The site on this target, a C2 domain-containing protein from asterids, posed a mixed chemical problem. Its loops set greasy leucine and phenylalanine side chains directly beside positively charged lysines and arginines, so a binder had to accommodate both kinds of surface within a small area. The starting design was a helical minibinder of 64 residues.

Target sequence: MESGNTIEEMESEQFTQCRNFHVTLISASDLVDVRHLFKMKVYASVSFNEEPKTEKQTPKDKQGETNPAWNHRMEYTIAEAGILHNGLMLVIKLYCKRKFLPDVYIGQVQKPIKELFETALPMGGSAETTLALRKGAAVSQGELSFSYTFGEKIIVKKPSEWKTLVESGANLVPETGKKLSHL

Starting binder: DLREEIRKLSGKELDFLIEFYAYAKELRRKNGLENSGISDEQFARIVLEFGLKIIKEESEEDRR

Structure prediction before any mutation:
């Protein structure tokens, strides 16, 4: 071993420590009515650092109008470094779906993943929270409720797009990369 | 017949139709289709008829 590198450095180059992270988008309440003519059909868009490659969406809720409910679970694998550094942001945006017109932005919440983790840690890794919506710097009408869980540390093989994920600050592992976590 | 249908719209329905038409016109410009063989009048008729259809279909869908 001429470079002085060990198994630890090889794991750092090919493997990274991660945790499973589950978010359940429960519901929103008292949203601004952005349609007036038709029922609002609201969905939530979840991303990390607003990175498009990390985006997942709930189905639209056709029944709740300004009080949508989804109870929709999303699963992620987050690098431990992304949890411990104050740079990875969970961003949840609400939109009203429209046929043949652009969707209408309603508002959003955002929280550092580190803050969510620290809140959940004394509660066994899980928490439920309700946050006021914002538009830019201003608090907006309505609230969003979601629950989340951090799992135990796992070892995951770095995916081929790891450099791009790190550069974006998202630090997410695609679900296919989880297959090697059992090593 | 189109004029009569538009005249019967509520204020909210008319507001929707105006927004829909403006959006369709913007898409036409963005895609370079203003001179694609359809006159401005033909374009307007097609878009407004489609907008009226959307109003009817979504209103019926919301009542279910």
């Amino acid at each position: 071993m001429e470079s002085g590198n060990t198994i630890e450095e090889m794991e750092s180059e090919q493997f990274t420590q991660c945790r499973n992270f589950h978010v359940t988008l429960i519901s929103a309440s008292d949203l601004v009515d952005v349609r007036h003519l038709f029922k609002m059909k609201v969905y939530a868009s979840v991303s990390f650092n607003e990175e498009p490659k990390t985006e997942k969406q709930t189905p639209k809720d056709k029944q709740g109008e300004t009080n949508p409910a989804w109870n929709h679970r999303m699963e992620y694998t987050i690098a431990e470094a992304g949890i411990l550094h104050n740079g990875l942001m969970l961003v949840i945006k609400l939109y009203c779906k429209r046929k043949f017109l652009p969707d209408v932005y309603i508002g959003q919440v955002q929280k550092p993943i580190k803050e969510l983790f620290e809140t959940a840690l004394p509660m066994g890794g899980s928490a439920e929270t309700t946050l006021a919506l914002r538009k830019g710097a201003a608090v907006s009408q309505g609230e969003l409720s979601f629950s989340y869980t951090f799992g135990e540390k796992i070892i995951v093989k770095k995916p081929s797009e790891w450099k791009t994920l790190v550069e974006s600050g998202a630090n997410l592992v695609p679900e296919t990369g989880k297959k090697l976590s059992h090593l | 017949d189109l004029r009569e249908e538009i005249r019967k719209l509520s204020g909210k329905e008319l507001d929707f139709l105006i927004e829909f038409y403006a959006y369709a016109k913007e898409l036409r410009r963005k895609n370079g289709l203003e001179n694609s063989g359809i006159s401005d009048e033909q374009f307007a008729r097609i878009v407004l008829e489609f907008g009226l259809k959307i109003i009817k279909e979504e209103s019926e869908e919301d009542r279910r």

All structures and binding outcomes described here came from computation, and none was measured in an experiment.

In the starting model, the binder's second helix lay against target H36, L37, F38, R98, L101 and P102, while its third helix met R35, F38, K39, K41, K99 and F100. Each step tested a mutation on the running best, which was initially the starting design.

The first step, A to S at position 44, was predicted to be neutral. This third-helix position made no steady contact with the target as either residue, so the added hydroxyl had no evident partner there. The running best kept its alanine.

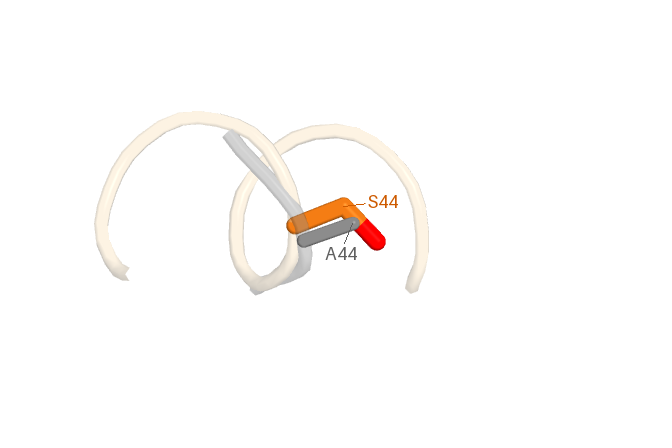
A to S at binder position 44, with the old side chain gray and the new one orange; target residues, blue in these close-ups, are too distant to appear. Only one of the repeated predictions is pictured each time, with dashes for its possible hydrogen bonds; the discussion ignores those that don't recur across predictions.

R to S at position 7 was likewise predicted to be tolerated, without any gain. Neither side chain engaged the target steadily from this spot on the first helix, and removing a positive charge here made no apparent difference. The mutation was not kept.

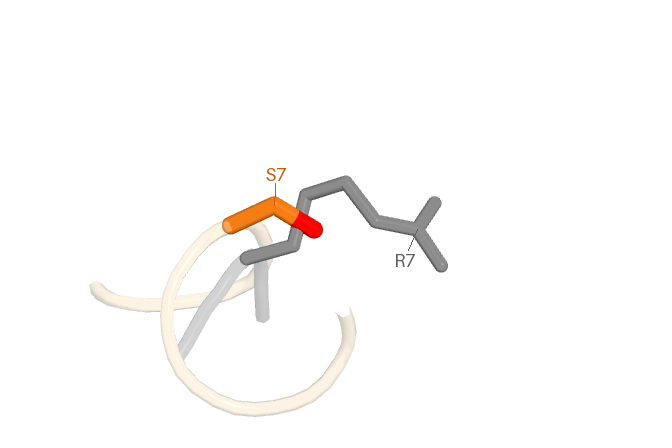
R to S at binder position 7, with no target residue near enough to draw.

E to K at position 58 was predicted to be severely damaging. From the third helix, the glutamate had formed a salt bridge with target R35 and rested against F38. With lysine, the binder could no longer be placed reliably. The likely cause was that an attraction to R35 had become a repulsion, in a pocket of surface already rich in positive charge.

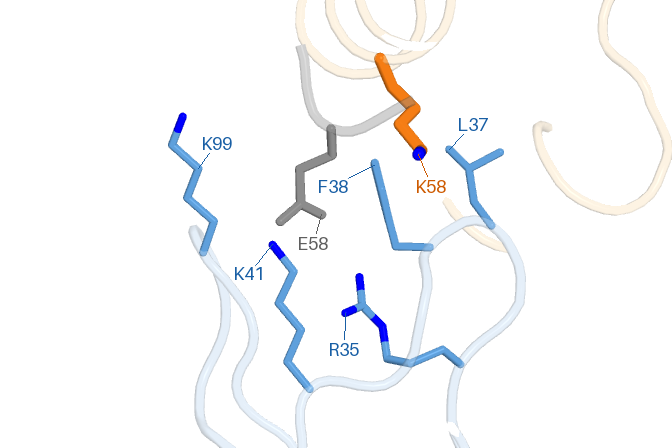
E to K at binder position 58, shown with target R35, L37, F38, K41 and K99.

Changing L to Q at position 27 was expected to leave affinity about the same. This second-helix residue had no lasting contact with the target before or after, which probably explained why a polar side chain could stand in for a greasy one. Leucine stayed.

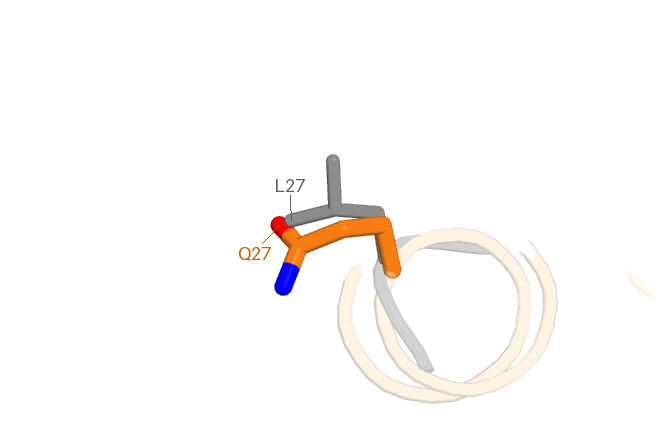
L to Q at binder position 27, with no target residue in drawing range.

The next step, D to A at position 62, was expected to reduce affinity sharply. Near the end of the third helix, the aspartate had lain against target F38 and K39, formed a salt bridge with K41, and made hydrogen bonds with K39 that involved the backbones of both chains. The alanine variant had no dependable binding geometry. Alanine retains a backbone but lacks the carboxylate, so the side chain appeared to hold this arrangement together.

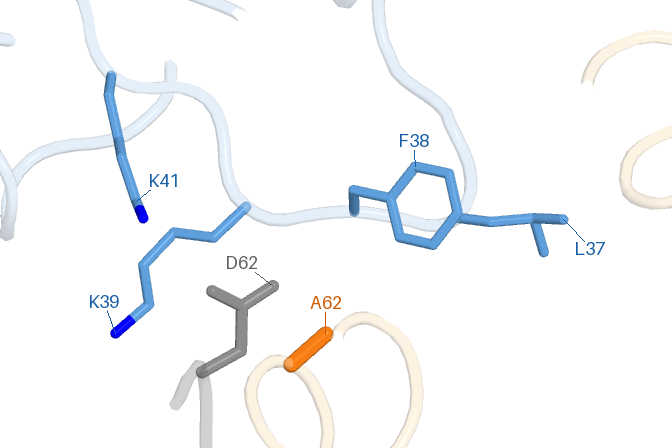
D to A at binder position 62, beside target L37, F38, K39 and K41.

E to Y at position 13 was predicted to be strongly deleterious. The glutamate, on the second helix, had leaned against target L37 without a salt bridge, and the tyrosine variant could not be docked with confidence. The ring may have been too bulky, or the lost negative charge may have mattered near this basic site, but the contact itself did not explain so large an effect.

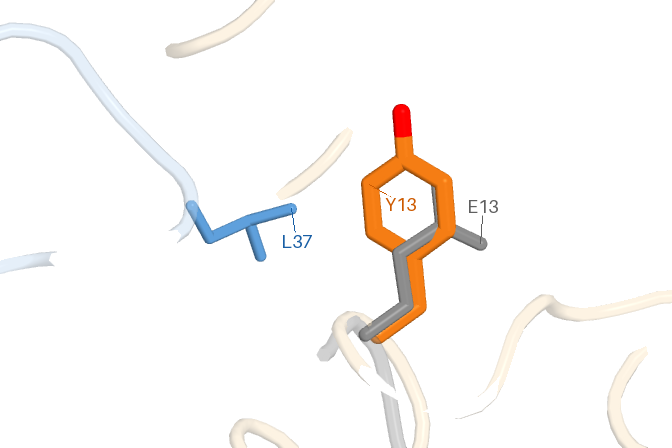
E to Y at binder position 13, next to target L37.

Y to F at position 23 was predicted to be tolerated. Both rings sat against target L101 and P102 from the second helix, suggesting that the aromatic surface did the work and the hydroxyl was dispensable. With nothing gained, the running best retained tyrosine.

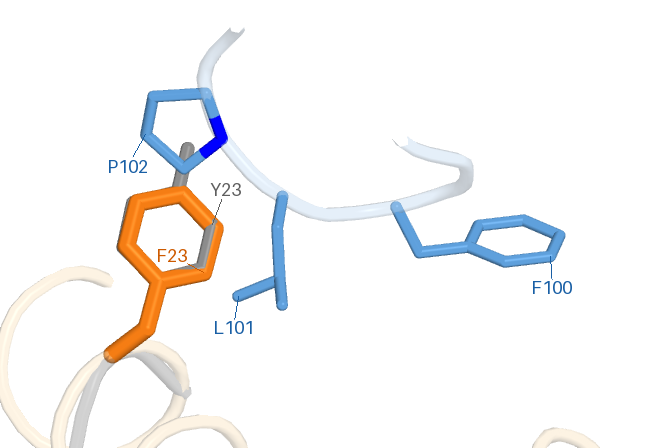
Y to F at binder position 23, with target F100, L101 and P102.

F to Y at position 16 was predicted to be advantageous, and it became the running best. Like phenylalanine, the tyrosine reached from the second helix into the hydrophobic cluster of target L37, F38 and L101. The new contacts appeared on the third helix, where binder I55 met F38 and binder E57 formed a salt bridge with K99. The hydroxyl had no identified hydrogen-bond partner, so its benefit may have come from a small adjustment in how the binder sat.

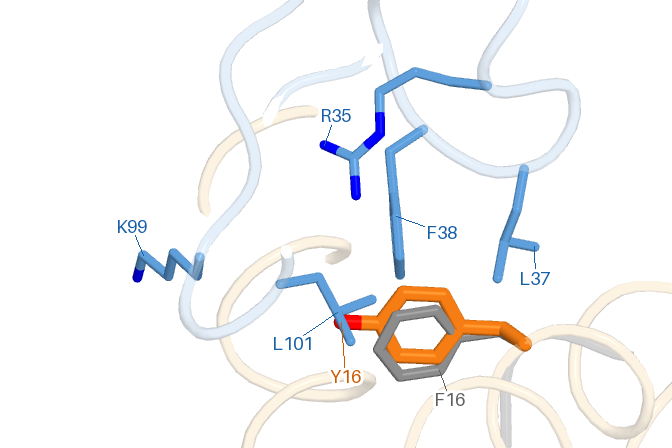
F to Y at binder position 16, among target R35, L37, F38, K99 and L101.

On that new background, Y to I at position 16 was expected to reduce affinity. Isoleucine still touched target L37 and F38 but no longer reached L101, and binder E58 lost a contact it had by then made with K99. A shorter, branched side chain apparently could not span the cluster as a ring did, so tyrosine remained.

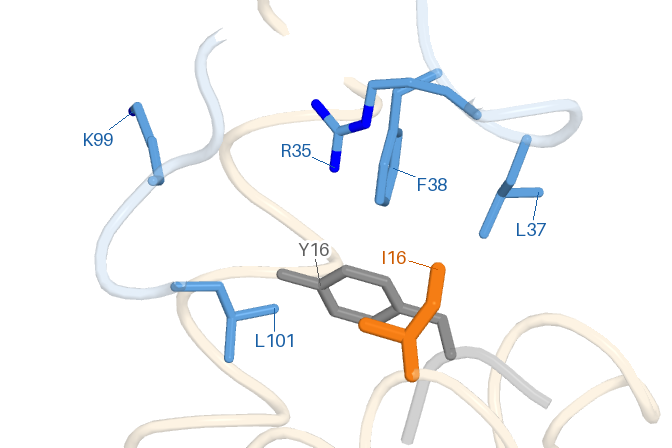
Y to I at binder position 16, with target R35, L37, F38, K99 and L101.

A large loss of affinity was predicted for E to R at position 61. The third-helix glutamate had paired with target K99, whereas the arginine lay close to the like charge of K41. Binder F20 also came away from L101, I55 left F38, and the salt bridge between E57 and K99 disappeared. Local repulsion seemed to have disturbed both contacting helices.

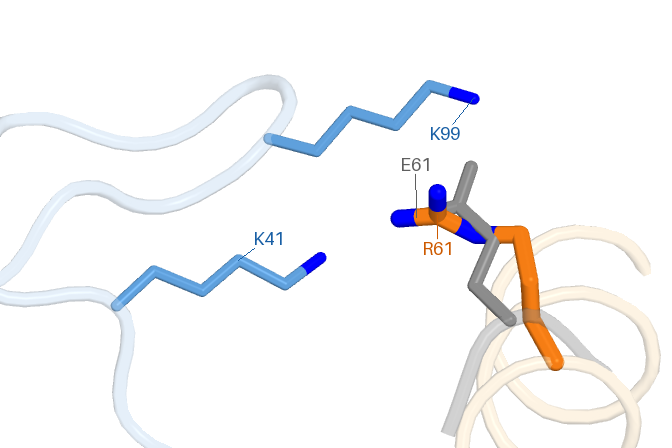
E to R at binder position 61, shown with target K41 and K99.

Y to A at position 16 was predicted to be deleterious. The methyl group only grazed target L37 and F38, and contact with L101 was gone. Together with the isoleucine result, this suggested that the position needed the size and reach of an aromatic ring.

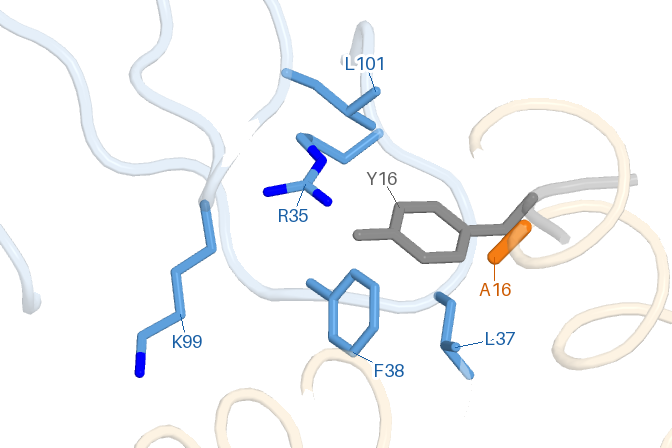
Y to A at binder position 16, facing target R35, L37, F38, K99 and L101.

E to K at position 58, now tried with Y16 in place, was again predicted to be severely damaging. In this running best, the glutamate paired with target R35 and touched both F38 and K99. Lysine once more left the placement of the binder uncertain, so the gain at position 16 evidently could not offset the charge reversal.

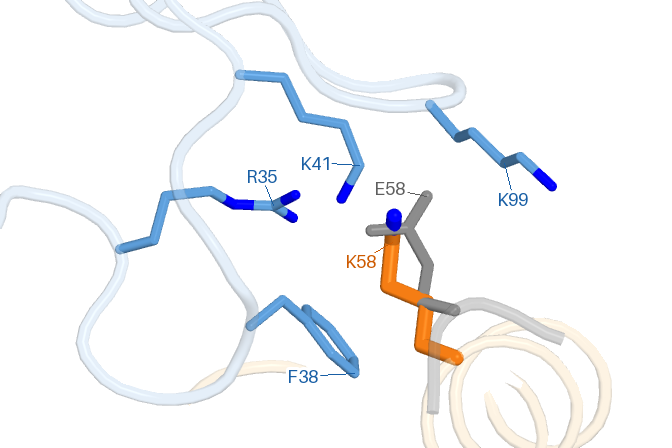
E to K at binder position 58, laid onto the earlier design's pose, with target R35, F38, K41 and K99.

E to W at position 58 was also expected to reduce affinity greatly. Tryptophan might in principle stack against target F38 or R35, but no reliable complex emerged. Since a neutral residue fared as poorly as a positive one, repulsion alone could not account for this position. Both mutations removed the salt bridge to R35, the simplest shared explanation, although the indole's bulk may have contributed.

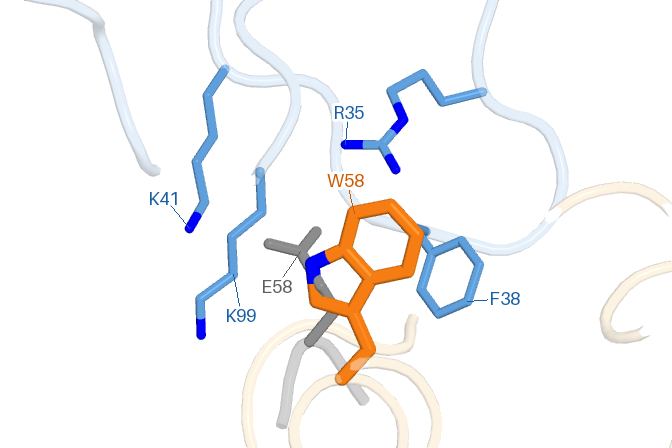
E to W at binder position 58, alongside target R35, F38, K41 and K99.

The step from D to W at position 62 was predicted to be highly deleterious. The aspartate's interactions with target F38, K39 and K41 gave way to a model with no trustworthy binding mode. Small and large uncharged replacements had now both fared badly, pointing to a need for the carboxylate.

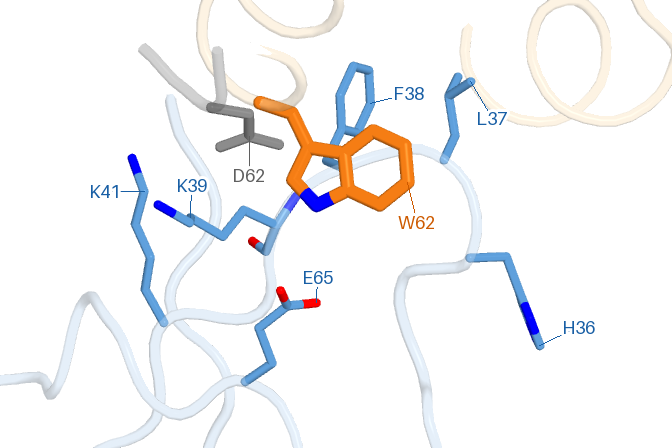
D to W at binder position 62, with target H36, L37, F38, K39, K41 and E65.

I to A at position 54 was expected to enhance affinity, and it joined Y16 in the running best. On the third helix, isoleucine had touched target K99 and F100, while alanine touched only F100. Binder E57 and E58 now also met F100, and E19 met L101. In exchange, binder F50 left F100, E58 left K99, and E61 lost its salt bridge to K99. Trimming the branched side chain plausibly let the F100 ring settle closer to the helix, and alanine's preference for helices may have helped.

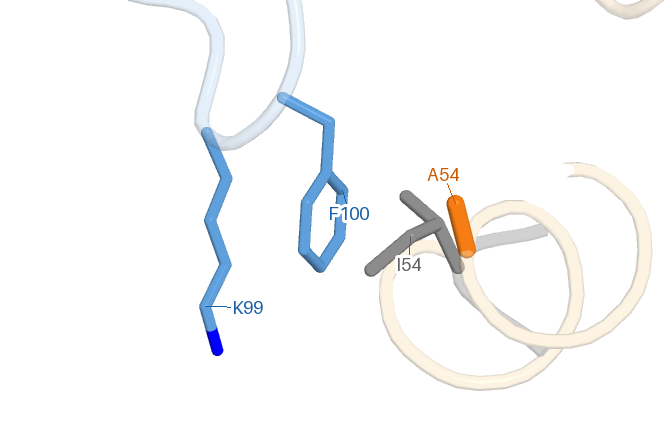
I to A at binder position 54, beside target K99 and F100.

S to L at position 59 was predicted to be neutral. Serine had only brushed target F38, whereas leucine made fuller contact from the third helix, and binder E58 and E61 regained their interactions with K99. Why these additions brought no advantage was unclear, and the mutation was not carried forward.

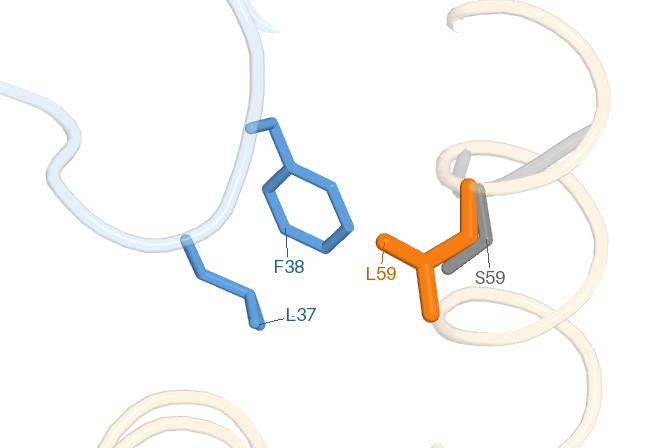
S to L at binder position 59, near target L37 and F38.

E to A at position 57 was predicted to be tolerated. Alanine kept the contact with target F100 but gave up the salt bridge to K99. Meanwhile, binder E58 formed a hydrogen bond to the K99 backbone, and binder E61 paired with target K60. These interactions may have compensated for the loss. The running best kept its glutamate.

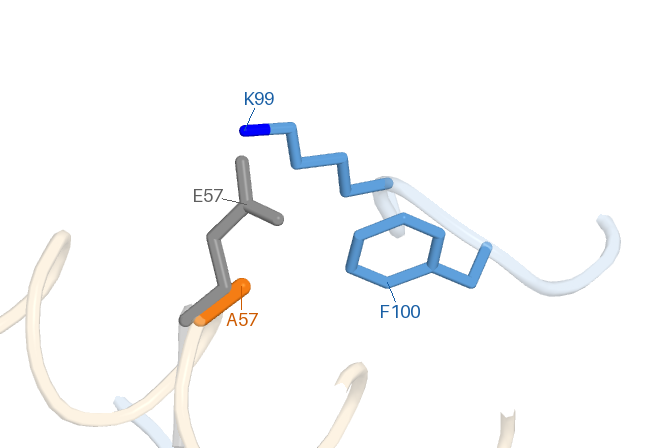
E to A at binder position 57, with target K99 and F100.

The overall best design therefore carried two mutations, F to Y at position 16 and I to A at position 54. It was predicted to bind far better than the starting design, and its interface was modelled with confidence.

Final binder: DLREEIRKLSGKELDYLIEFYAYAKELRRKNGLENSGISDEQFARIVLEFGLKAIKEESEEDRR

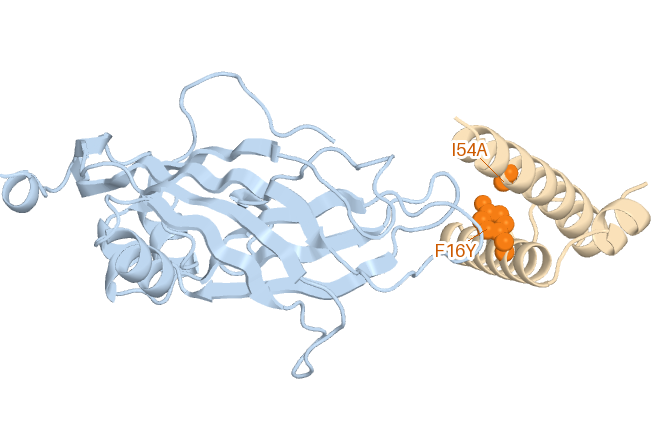
The whole final complex, with the target pale blue, the binder pale orange and the side chains that differ from the start as orange spheres.

Taken together, the predictions favored a binder that covered the target's hydrophobic loop residues and answered the surrounding positive charges with acids. They favored an aromatic ring at binder position 16, preferably tyrosine, across target L37, F38 and L101, and either tyrosine or phenylalanine at 23 against L101 and P102. Alanine was preferred to isoleucine at 54, facing F100. The key acids were binder E58, paired with target R35, and binder D62, engaging K39 and K41. The acid at 57 was dispensable, leucine at 59 added nothing, and the mutations away from the interface at 7, 27 and 44 made little difference. The changes to avoid were smaller aliphatic residues at 16, tyrosine in place of the glutamate at 13, positive charge at 58 or 61, and loss of the carboxylate at 58 or 62.